Biochemist: The target is malonate decarboxylase holo-[acyl-carrier-protein] synthase from Anaerotruncus rubiinfantis.
Target sequence: MNFCRHDLLFLTEQGRKTAWENRFIPNTEDREPWEQFSNIPAIFRTQRTKTPADWVDVGFSYPLRRNGARYRIAASVPRMEVIRRITPWEISALVQSGGMPALILAWTLQETAASMGIRIGFFGSAALQIVTGEAYLHPDSDLDLLLDRAPPQQLQAYLKLTQIAERRMRGRTDIELHIGNGQFIKLKELFQEQKTILVKSSQGPTLVSRRRILESLDATDIK
Starting binder: MDDDRERLRRMLQEIMNLAVFIIEIMEDGDDDEYRKYVSKLRKRLVRKMIDFFRVIKEVFERRR

Folding the sequences together gives this model.
């Protein structure tokens, strides 16, 4: 399997034990906080250069807070211990409106994306709650969502419609755009005046010209 | 059953959420930019309403 940013990775029981033993952030706890949360997935993260090819660096975000922050670890696990992967795109099919404001917003923005022919995905606390049923979302939680590449005019229209939905729900979204080849940007930066945009990938961040990204999205010669 | 009631309640909430969103888009006053998208959202709303009434009919027929 080729993993991508924000993918949720389900591990074997042995994989979870190995990940805990090979954690590198944080390293002060001596046991996994909630053994009963055996069904929470790992999250694909930026890969360290020293990680062997048959291993993968992952994060865990637990539905618990320590010192006012979400309890998180970073760990390494053998690739063979990954038994299932759920992408942000597949999570869209699981979204149901209701309950938390962030889920109502997610449903609304999914309908909007569908009406525009833009592929949408979800990550972060909403994705984790949808997949696990655990209480990851708070009433004030931001909604983290992902759009696949589309023409800039459609992306700008989507952003404007999102702002209308945010006003109604008194919510905020954090929108990432997949620009191809496992590369991601913050959507808002595409329409700001700064000349360069931070591009995120499995290899880490780089700076790329905003104009080059816009030209790439305008070039519909892909398929 | 309670599952039927919960399903219908969720469908109605979705219909309401989408209808209100469409109204808010129209009230924003800049509908030329996204008029075709509003039209597609309205079609999706109509489909959801049809599905809602279909489910009500099925539930009613089971209770006969």
């Amino acid at each position: 399997m080729n993993f991508c940013r924000h993918d949720l990775l389900f591990l074997t029981e042995q994989g979870r034990k190995t990940a805990w033993e090979n954690r590198f952030i944080p390293n002060t706890e001596d046991r996994e906080p909630w053994e009963q949360f055996s069904n929470i997935p790992a999250i694909f993260r930026t890969q360290r250069t020293k990680t062997p090819a048959d291993w993968v660096d992952v994060g865990f975000s637990y539905p618990l807070r320590r010192n006012g922050a979400r309890y998180r670890i970073a760990a390494s696990v053998p690739r063979m211990e990954v038994i299932r992967r759920i992408t942000p795109w597949e999570i869209s099919a699981l979204v149901q409106s209701g309950g938390m404001p962030a889920l109502i917003l997610a449903w609304t923005l999914q309908e909007t994306a569908a009406s525009m022919g833009i592929r949408i995905g979800f990550f972060g606390s909403a994705a984790l709650q949808i997949v696990t049923g655990e209480a990851y979302l708070h009433p004030d939680s931001d909604l983290d969502l992902l759009l696949d590449r589309a023409p800039p005019q459609q992306l700008q229209a989507y952003l404007k419609l999102t702002q209308i939905a945010e006003r109604r729900m008194r919510g905020r979204t954090d929108i990432e755009l997949h620009i191809g080849n496992g590369q991601f940007i913050k959507l808002k930066e595409l329409f700001q005046e700064q000349k360069t945009i931070l591009v995120k990938s499995s290899q880490g961040p780089t700076l790329v010209s905003r104009r080059r990204i816009l030209e790439s999205l305008d070039a519909t010669d892909i398929k | 059953m309670d599952d039927d009631r919960e399903r219908l309640r969720r469908m109605l909430q979705e219909i309401m959420n989408l209808a209100v969103f469409i109204i808010e888009i129209m009230e924003d006053g800049d509908d030329d930019e996204y008029r075709k998208y509003v039209s597609k959202l309205r079609k999706r709303l109509v489909r959801k309403m049809i599905d809602f009434f279909r489910v009500i009919k099925e539930v009613f027929e089971r209770r006969r």
Every rise or fall in binding discussed here is a computed prediction, as are the structures, and no experiment has checked them. Hey, V46K, on the binder's second helix: good idea or bad idea for binding?

Structural biologist: Neither, really. Binding is predicted to hold steady, so the start remains the running best. Val46 has no lasting contact with the target, and neither does Lys46. The binder's Glu14 loses its packing against the target's Ser97, but that doesn't shift the prediction. A side chain that meets nothing on the target probably has little to offer it, charged or not.

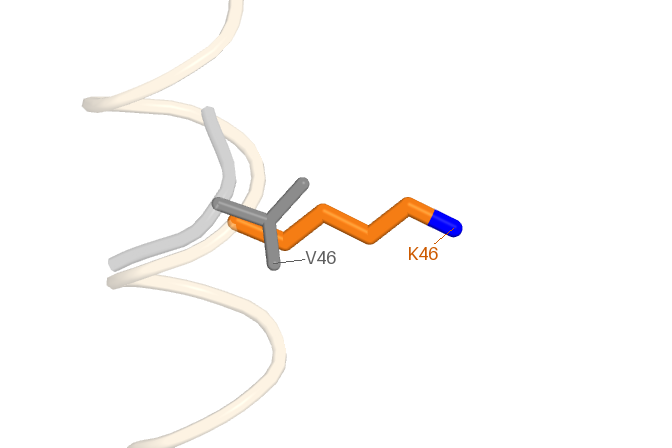
V46K on the binder, with the old side chain gray and the new one orange; no target residue is close enough to be drawn in blue. The close-ups each come from a single predicted structure, whose polar contacts are dashed; only those that persist from model to model count as bonds in the text.

Biochemist: If we introduced L18V, on the first helix, should we expect the binder to improve?

Structural biologist: No, expect a steep decline. In the running best, Leu18 packs against the target's Trp107. With Val18 the model no longer settles on a reliable docked arrangement, so there are no new contacts to trust. Valine is also hydrophobic but smaller, so the likely problem is lost bulk beside a large aromatic residue. Leu18 stays.

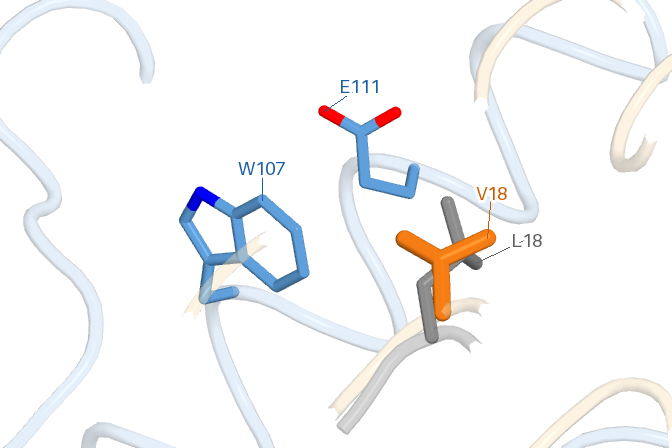
L18V on the binder, shown with the target's Trp107 and Glu111.

Biochemist: Which direction does the affinity for the target move with L18Y and E24S together, both on the first helix?

Structural biologist: Sharply downward, by the prediction, and the running best is unchanged. Leu18 packs on Trp107, while Glu24 packs on the target's Arg168 and forms a salt bridge with it. The double mutant has no dependable pose. Serine carries no charge to pair with Arg168, which may be part of the trouble, but the two mutations came together and can't be blamed separately.

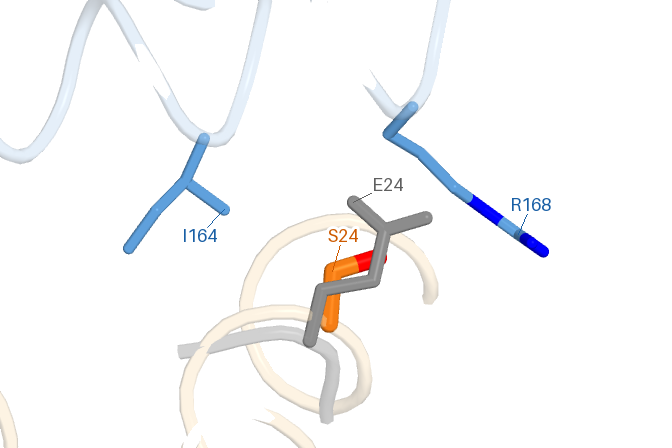
E24S on the binder, shown with the target's Ile164 and Arg168.

Biochemist: Is it true that E24D with R44E would leave binding to the target unaffected? One is on helix 1, the other on helix 2.

Structural biologist: No, binding is predicted to drop a long way, and neither mutation is kept. Glu24 pairs with Arg168. Arg44 forms a salt bridge with the target's Glu111 and packs on Ser115. The mutant's placement on the target is too uncertain to read. E24D preserves the negative charge, whereas R44E sets a negative charge where a positive one faced Glu111. Repulsion there is a reasonable suspicion, though this pair alone can't prove it.

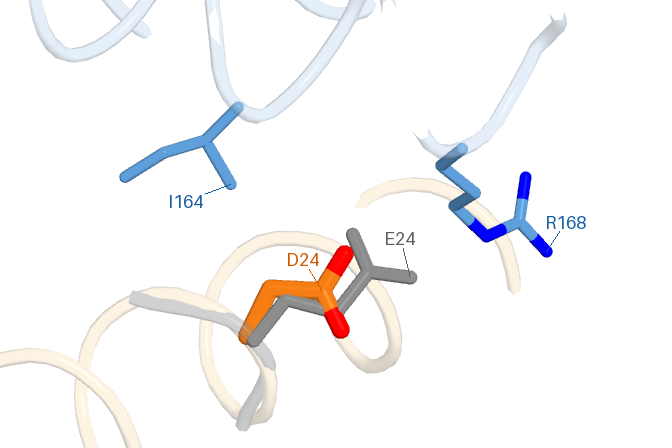
E24D on the binder, laid onto the earlier design's pose, with the target's Ile164 and Arg168.

Biochemist: Hey, K48H, on the second helix: good idea or bad idea for binding?

Structural biologist: Good idea; affinity is predicted to rise, and His48 joins the running best. Lys48 packs on Trp107 and Glu111 and has a salt bridge with Glu111. His48 keeps both packing contacts and replaces the salt bridge with a hydrogen bond to Glu111. Perhaps an aromatic ring simply suits Trp107 better than a lysine chain does. Nearby, Glu14's side chain gains a hydrogen bond to the backbone of Ser97, Tyr34 now packs on the target's Lys160, and Arg44 on Ala114.

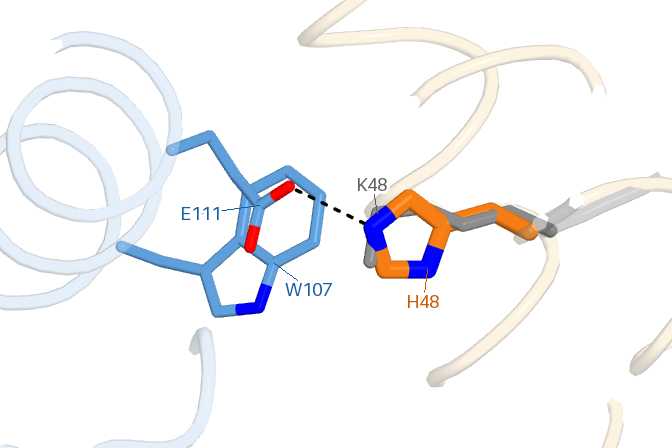
K48H on the binder, shown with the target's Trp107 and Glu111.

Biochemist: If we introduced E24D and D28E, both on helix 1, should we expect the binder to improve?

Structural biologist: Yes, improvement is expected, and both mutations are carried forward. Asp24 keeps the salt bridge with Arg168 but gives up the packing. Glu28 keeps everything Asp28 had: packing on Ile164 and a salt bridge with the target's Arg167. Negative charge still faces two arginines, which fits their chemistry, but the contacts don't explain the gain itself, and it belongs to the pair.

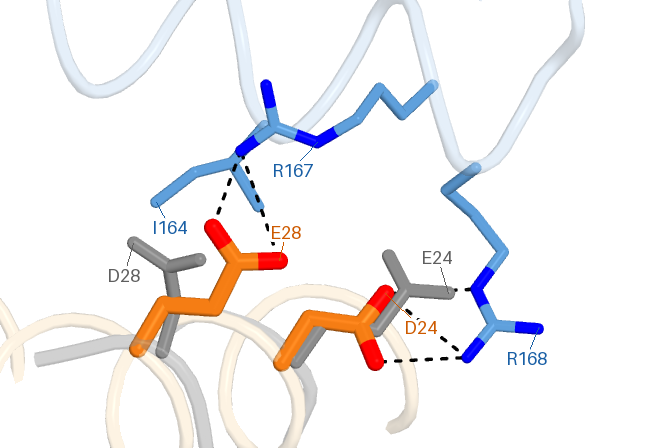
E24D and D28E on the binder, shown with the target's Ile164, Arg167 and Arg168.

Biochemist: Which direction does the affinity for the target move with D24W plus R44L?

Structural biologist: Downward, and by a large predicted margin; the running best keeps Asp24 and Arg44. Those two residues hold salt bridges with Arg168 and Glu111, and Arg44 also packs on Ala114 and Ser115. Once both are replaced, the model finds no convincing way to dock the binder. Tryptophan and leucine are uncharged, so neither can restore a salt bridge. That is a likely cause, shared between the two.

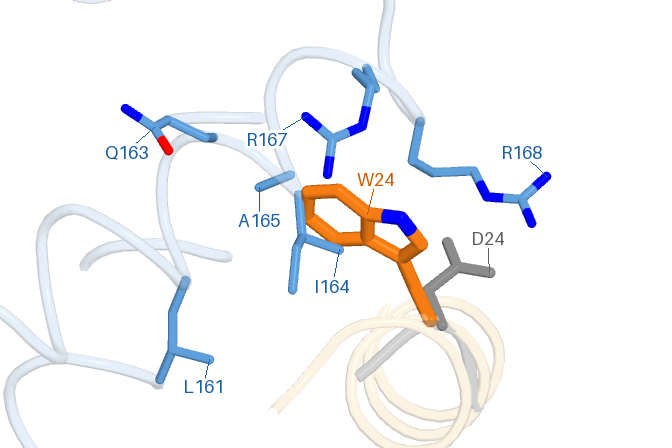
D24W on the binder, laid onto the earlier design's pose, with the target's Leu161, Gln163, Ile164, Ala165, Arg167 and Arg168.

Biochemist: Is it true that E14N and L18N, on the first helix, would leave binding to the target unaffected?

Structural biologist: No, binding is predicted to drop, so neither is adopted. Glu14 packs on Ser97 and Trp107 and hydrogen-bonds to Ser97's backbone; Asn14 keeps only the Trp107 contact. Leu18's packing on Trp107 gives way to Asn18's hydrogen bonds with Trp107 and Glu111. There are gains elsewhere: Asn17 hydrogen-bonds to Ser97, Asp24 packs on Arg168, and Leu41 packs on Glu111. They evidently don't compensate. Trading a hydrophobic side chain for a polar one beside Trp107 may be costly, but the pair leaves that unproven.

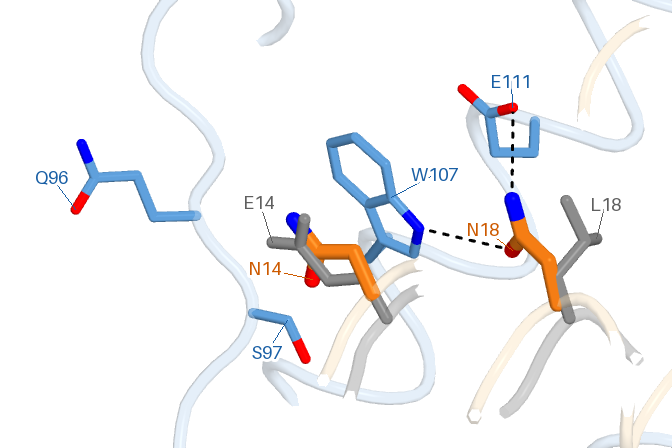
E14N and L18N on the binder, shown with the target's Gln96, Ser97, Trp107 and Glu111.

Biochemist: Hey, E14M: good idea or bad idea for binding?

Structural biologist: Bad idea; binding is predicted to drop, and Glu14 stays. Met14 still packs on Ser97 and Trp107, but the hydrogen bond to Ser97's backbone is gone. The binder's Arg10 also loses its packing on the target's Gln96. Methionine's side chain can't replace glutamate's hydrogen bond, and that is the likeliest reason for the loss.

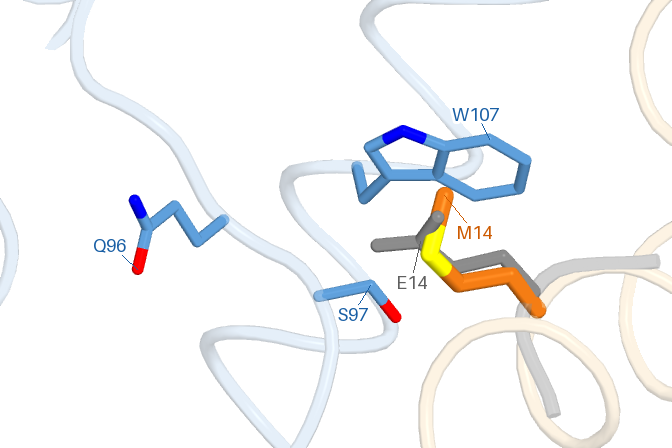
E14M on the binder, shown with the target's Gln96, Ser97 and Trp107.

Biochemist: If we introduced I25Y on helix 1 and R44Y on helix 2, should we expect the binder to improve?

Structural biologist: No, expect a severe decline, with the running best left as it was. Ile25 packs on the target's Leu161, and Arg44 has its salt bridge with Glu111 plus packing on Ala114 and Ser115. The mutant has no pose worth interpreting. Tyrosine lacks the positive charge to answer Glu111, which could account for much of this, although I25Y may contribute too.

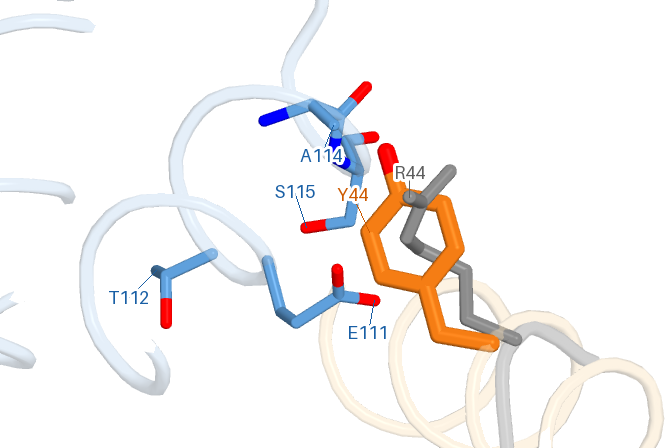
R44Y on the binder, laid onto the earlier design's pose, with the target's Glu111, Thr112, Ala114 and Ser115.

Biochemist: Which direction does the affinity for the target move with V20G, on helix 1, and L41M, on helix 2?

Structural biologist: Upward, by the prediction, and both enter the running best. Val20 packs on Arg168, while Gly20 only grazes it. Leu41 packs on Ser115, whereas Met41 packs on the target's Thr112 instead. On paper that is one contact weakened and one moved, which doesn't account for the improvement. Nor can we tell which mutation matters more.

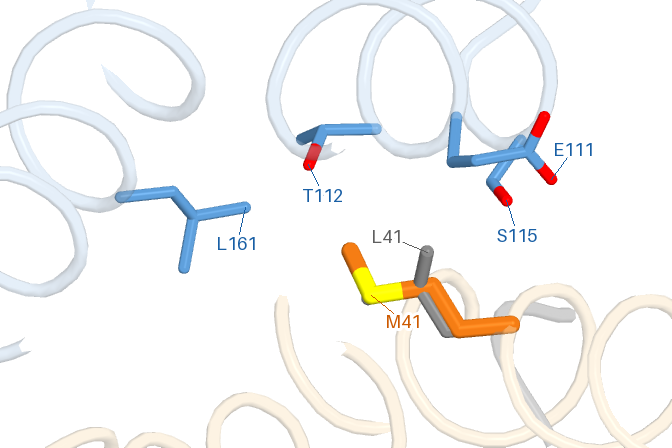
L41M on the binder, shown with the target's Glu111, Thr112, Ser115 and Leu161.

Biochemist: Is it true that G29V, in the loop between the helices, would leave binding to the target unaffected?

Structural biologist: No, binding is predicted to rise, and Val29 is carried forward. Gly29 has no lasting contact; Val29 makes only marginal ones with Lys160 and Ile164. Separately, Gly20's backbone gains a hydrogen bond to Arg168. The new contacts are thin, so part of the benefit may come from valine making the loop less flexible than glycine does.

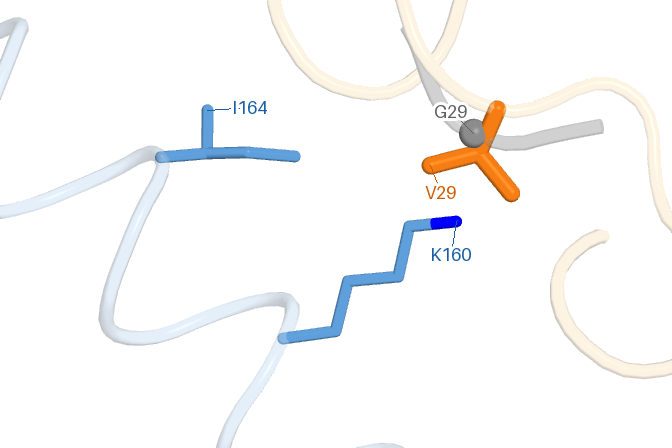
G29V on the binder, shown with the target's Lys160 and Ile164.

Biochemist: Hey, K40E, on the second helix: good idea or bad idea for binding?

Structural biologist: Neither, really. Binding is predicted to stay about level, so Lys40 remains. Both Lys40 and Glu40 pack on Ser115. The binder's Glu33 picks up packing and a hydrogen bond with the target's Gln153, with no clear benefit. Ser115 is small and uncharged, which probably explains why the sign of the charge matters little.

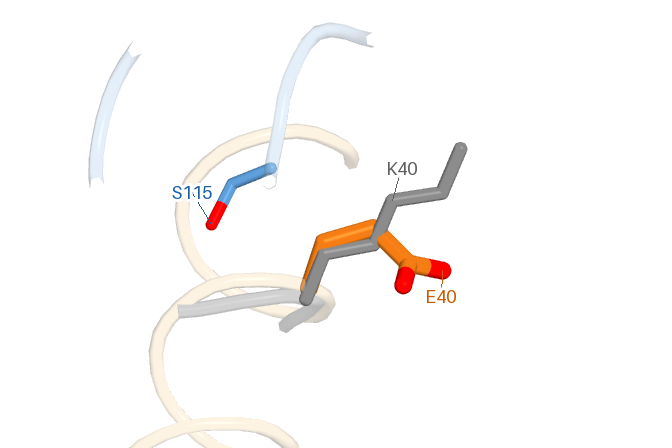
K40E on the binder, shown with the target's Ser115.

Biochemist: If we introduced M1S, at the very start of the chain, along with K40E, should we expect the binder to improve?

Structural biologist: No, expect no meaningful change, and neither mutation is taken up. Residue 1 has no steady contact with the target as methionine or as serine, and Glu40 packs on Ser115 just as Lys40 does. With nothing lost or gained at either position, a level prediction makes sense.

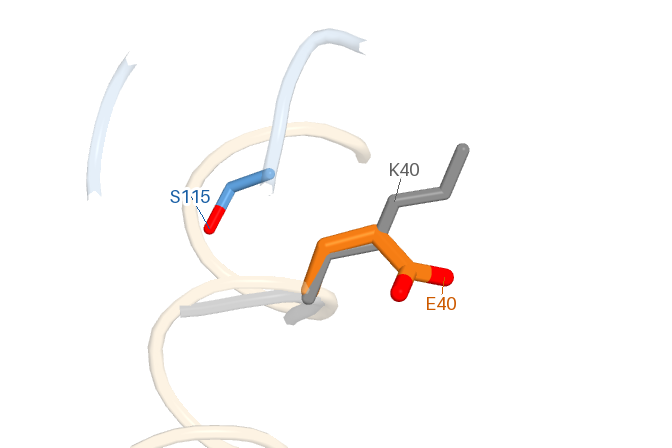
K40E on the binder, from the mutant that also carries M1S, shown with the target's Ser115.

Biochemist: Which direction does the affinity for the target move with E61R, near the end of helix 2?

Structural biologist: Nowhere, as far as the prediction shows; Glu61 stays. Neither Glu61 nor Arg61 has a steady contact with the target. Even a full reversal of charge seems to count for little this far from the interface.

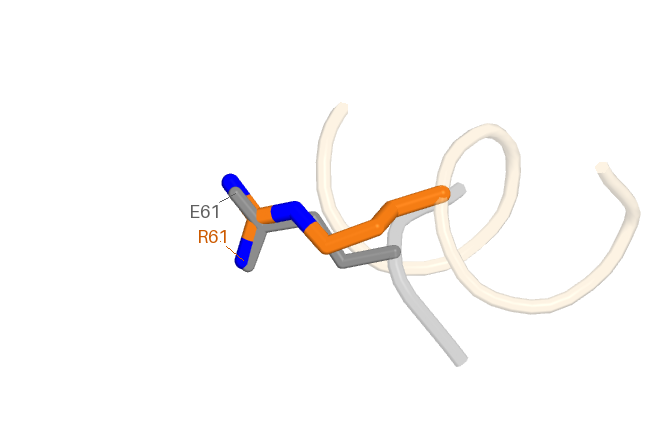
E61R on the binder, with no target residue close enough to be drawn.

Biochemist: Is it true that R44S would leave binding to the target unaffected?

Structural biologist: No, binding is predicted to fall drastically, and Arg44 is retained. This mutation is on its own, so the loss can be assigned to it. Arg44 has the salt bridge with Glu111 and packs on Ala114 and Ser115. Serine is short and uncharged, and with it the model loses any clear idea of how the binder sits. The missing positive charge is the probable cause, and it would also fit the failed mutants with glutamate, leucine and tyrosine here.

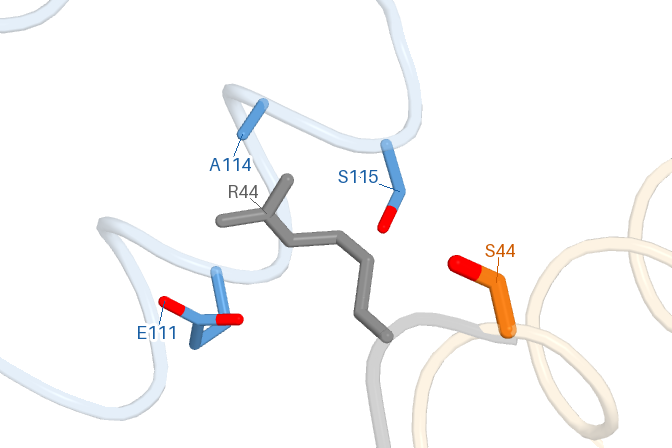
R44S on the binder, laid onto the earlier design's pose, with the target's Glu111, Ala114 and Ser115.

Biochemist: Hey, F21L on helix 1 with K40E on helix 2: good idea or bad idea for binding?

Structural biologist: Neither. Binding is predicted to hold roughly steady, and the running best stands. Phe21 packs on Thr108, Leu161, Ile164 and Ala165; Leu21 keeps all but Leu161. Glu40 still packs on Ser115, and Glu33 again gains its contacts with Gln153. Met41 shifts from Thr112 to Ser115, and Gly20's backbone hydrogen bond to Arg168 disappears. Leucine is still hydrophobic, which may be enough for this patch.

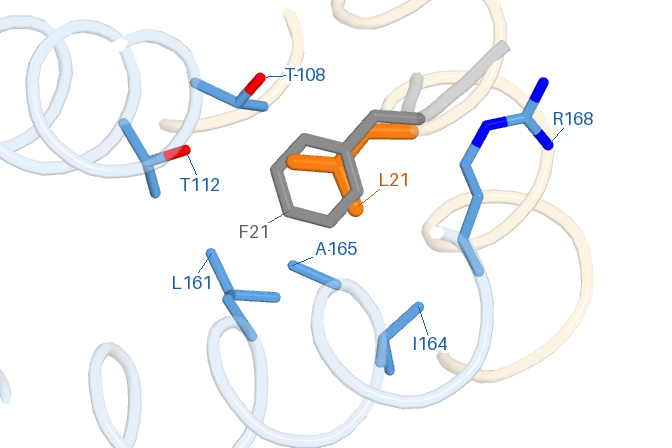
F21L on the binder, shown with the target's Thr108, Thr112, Leu161, Ile164, Ala165 and Arg168.

Biochemist: So which design comes out on top, and what does it carry?

Structural biologist: The running best after G29V, which nothing later displaced. It combines V20G, E24D, D28E, G29V, L41M and K48H, and is predicted to bind far better than the start.
Final binder: MDDDRERLRRMLQEIMNLAGFIIDIMEEVDDDEYRKYVSKMRKRLVRHMIDFFRVIKEVFERRR

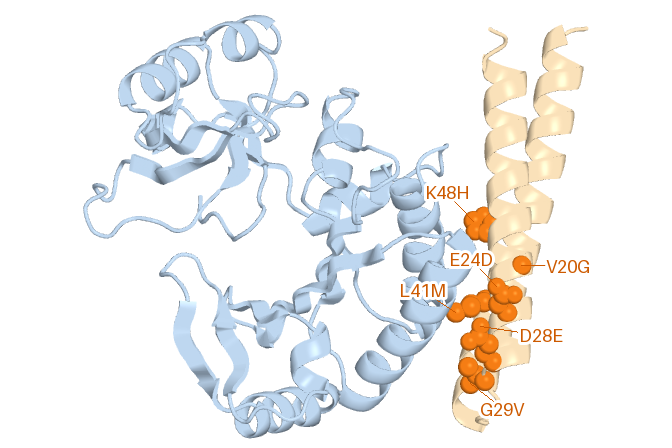
The whole final complex, with the target pale blue, the binder pale orange, and the side chains that differ from the start as orange spheres.

Biochemist: What does this target want from a binder, then?

Structural biologist: The predictions favor charges matched to the target's own. Position 44 needs arginine opposite Glu111: every replacement tried there fails, and serine does so alone. Positions 24 and 28 suit acidic side chains facing Arg168 and Arg167. Aspartate at 24 and glutamate at 28 were gained as a pair, and the uncharged residues at 24 were only tried alongside other mutations.

Around Trp107, position 18 favors leucine; valine alone is much worse, and tyrosine and asparagine fail in company. Position 14 favors glutamate, which reaches Ser97's backbone, and position 48 favors histidine over lysine. Position 21 wants a hydrophobic side chain, with leucine apparently about as good as phenylalanine.

Glycine at 20 and methionine at 41 help as a pair, and valine at 29 helps by itself, though the contacts explain none of this well. Position 40 accepts either charge, while 46 and 61 lie off the interface and offer little. Above all, avoid removing the positive charge at 44 or trimming the leucine at 18.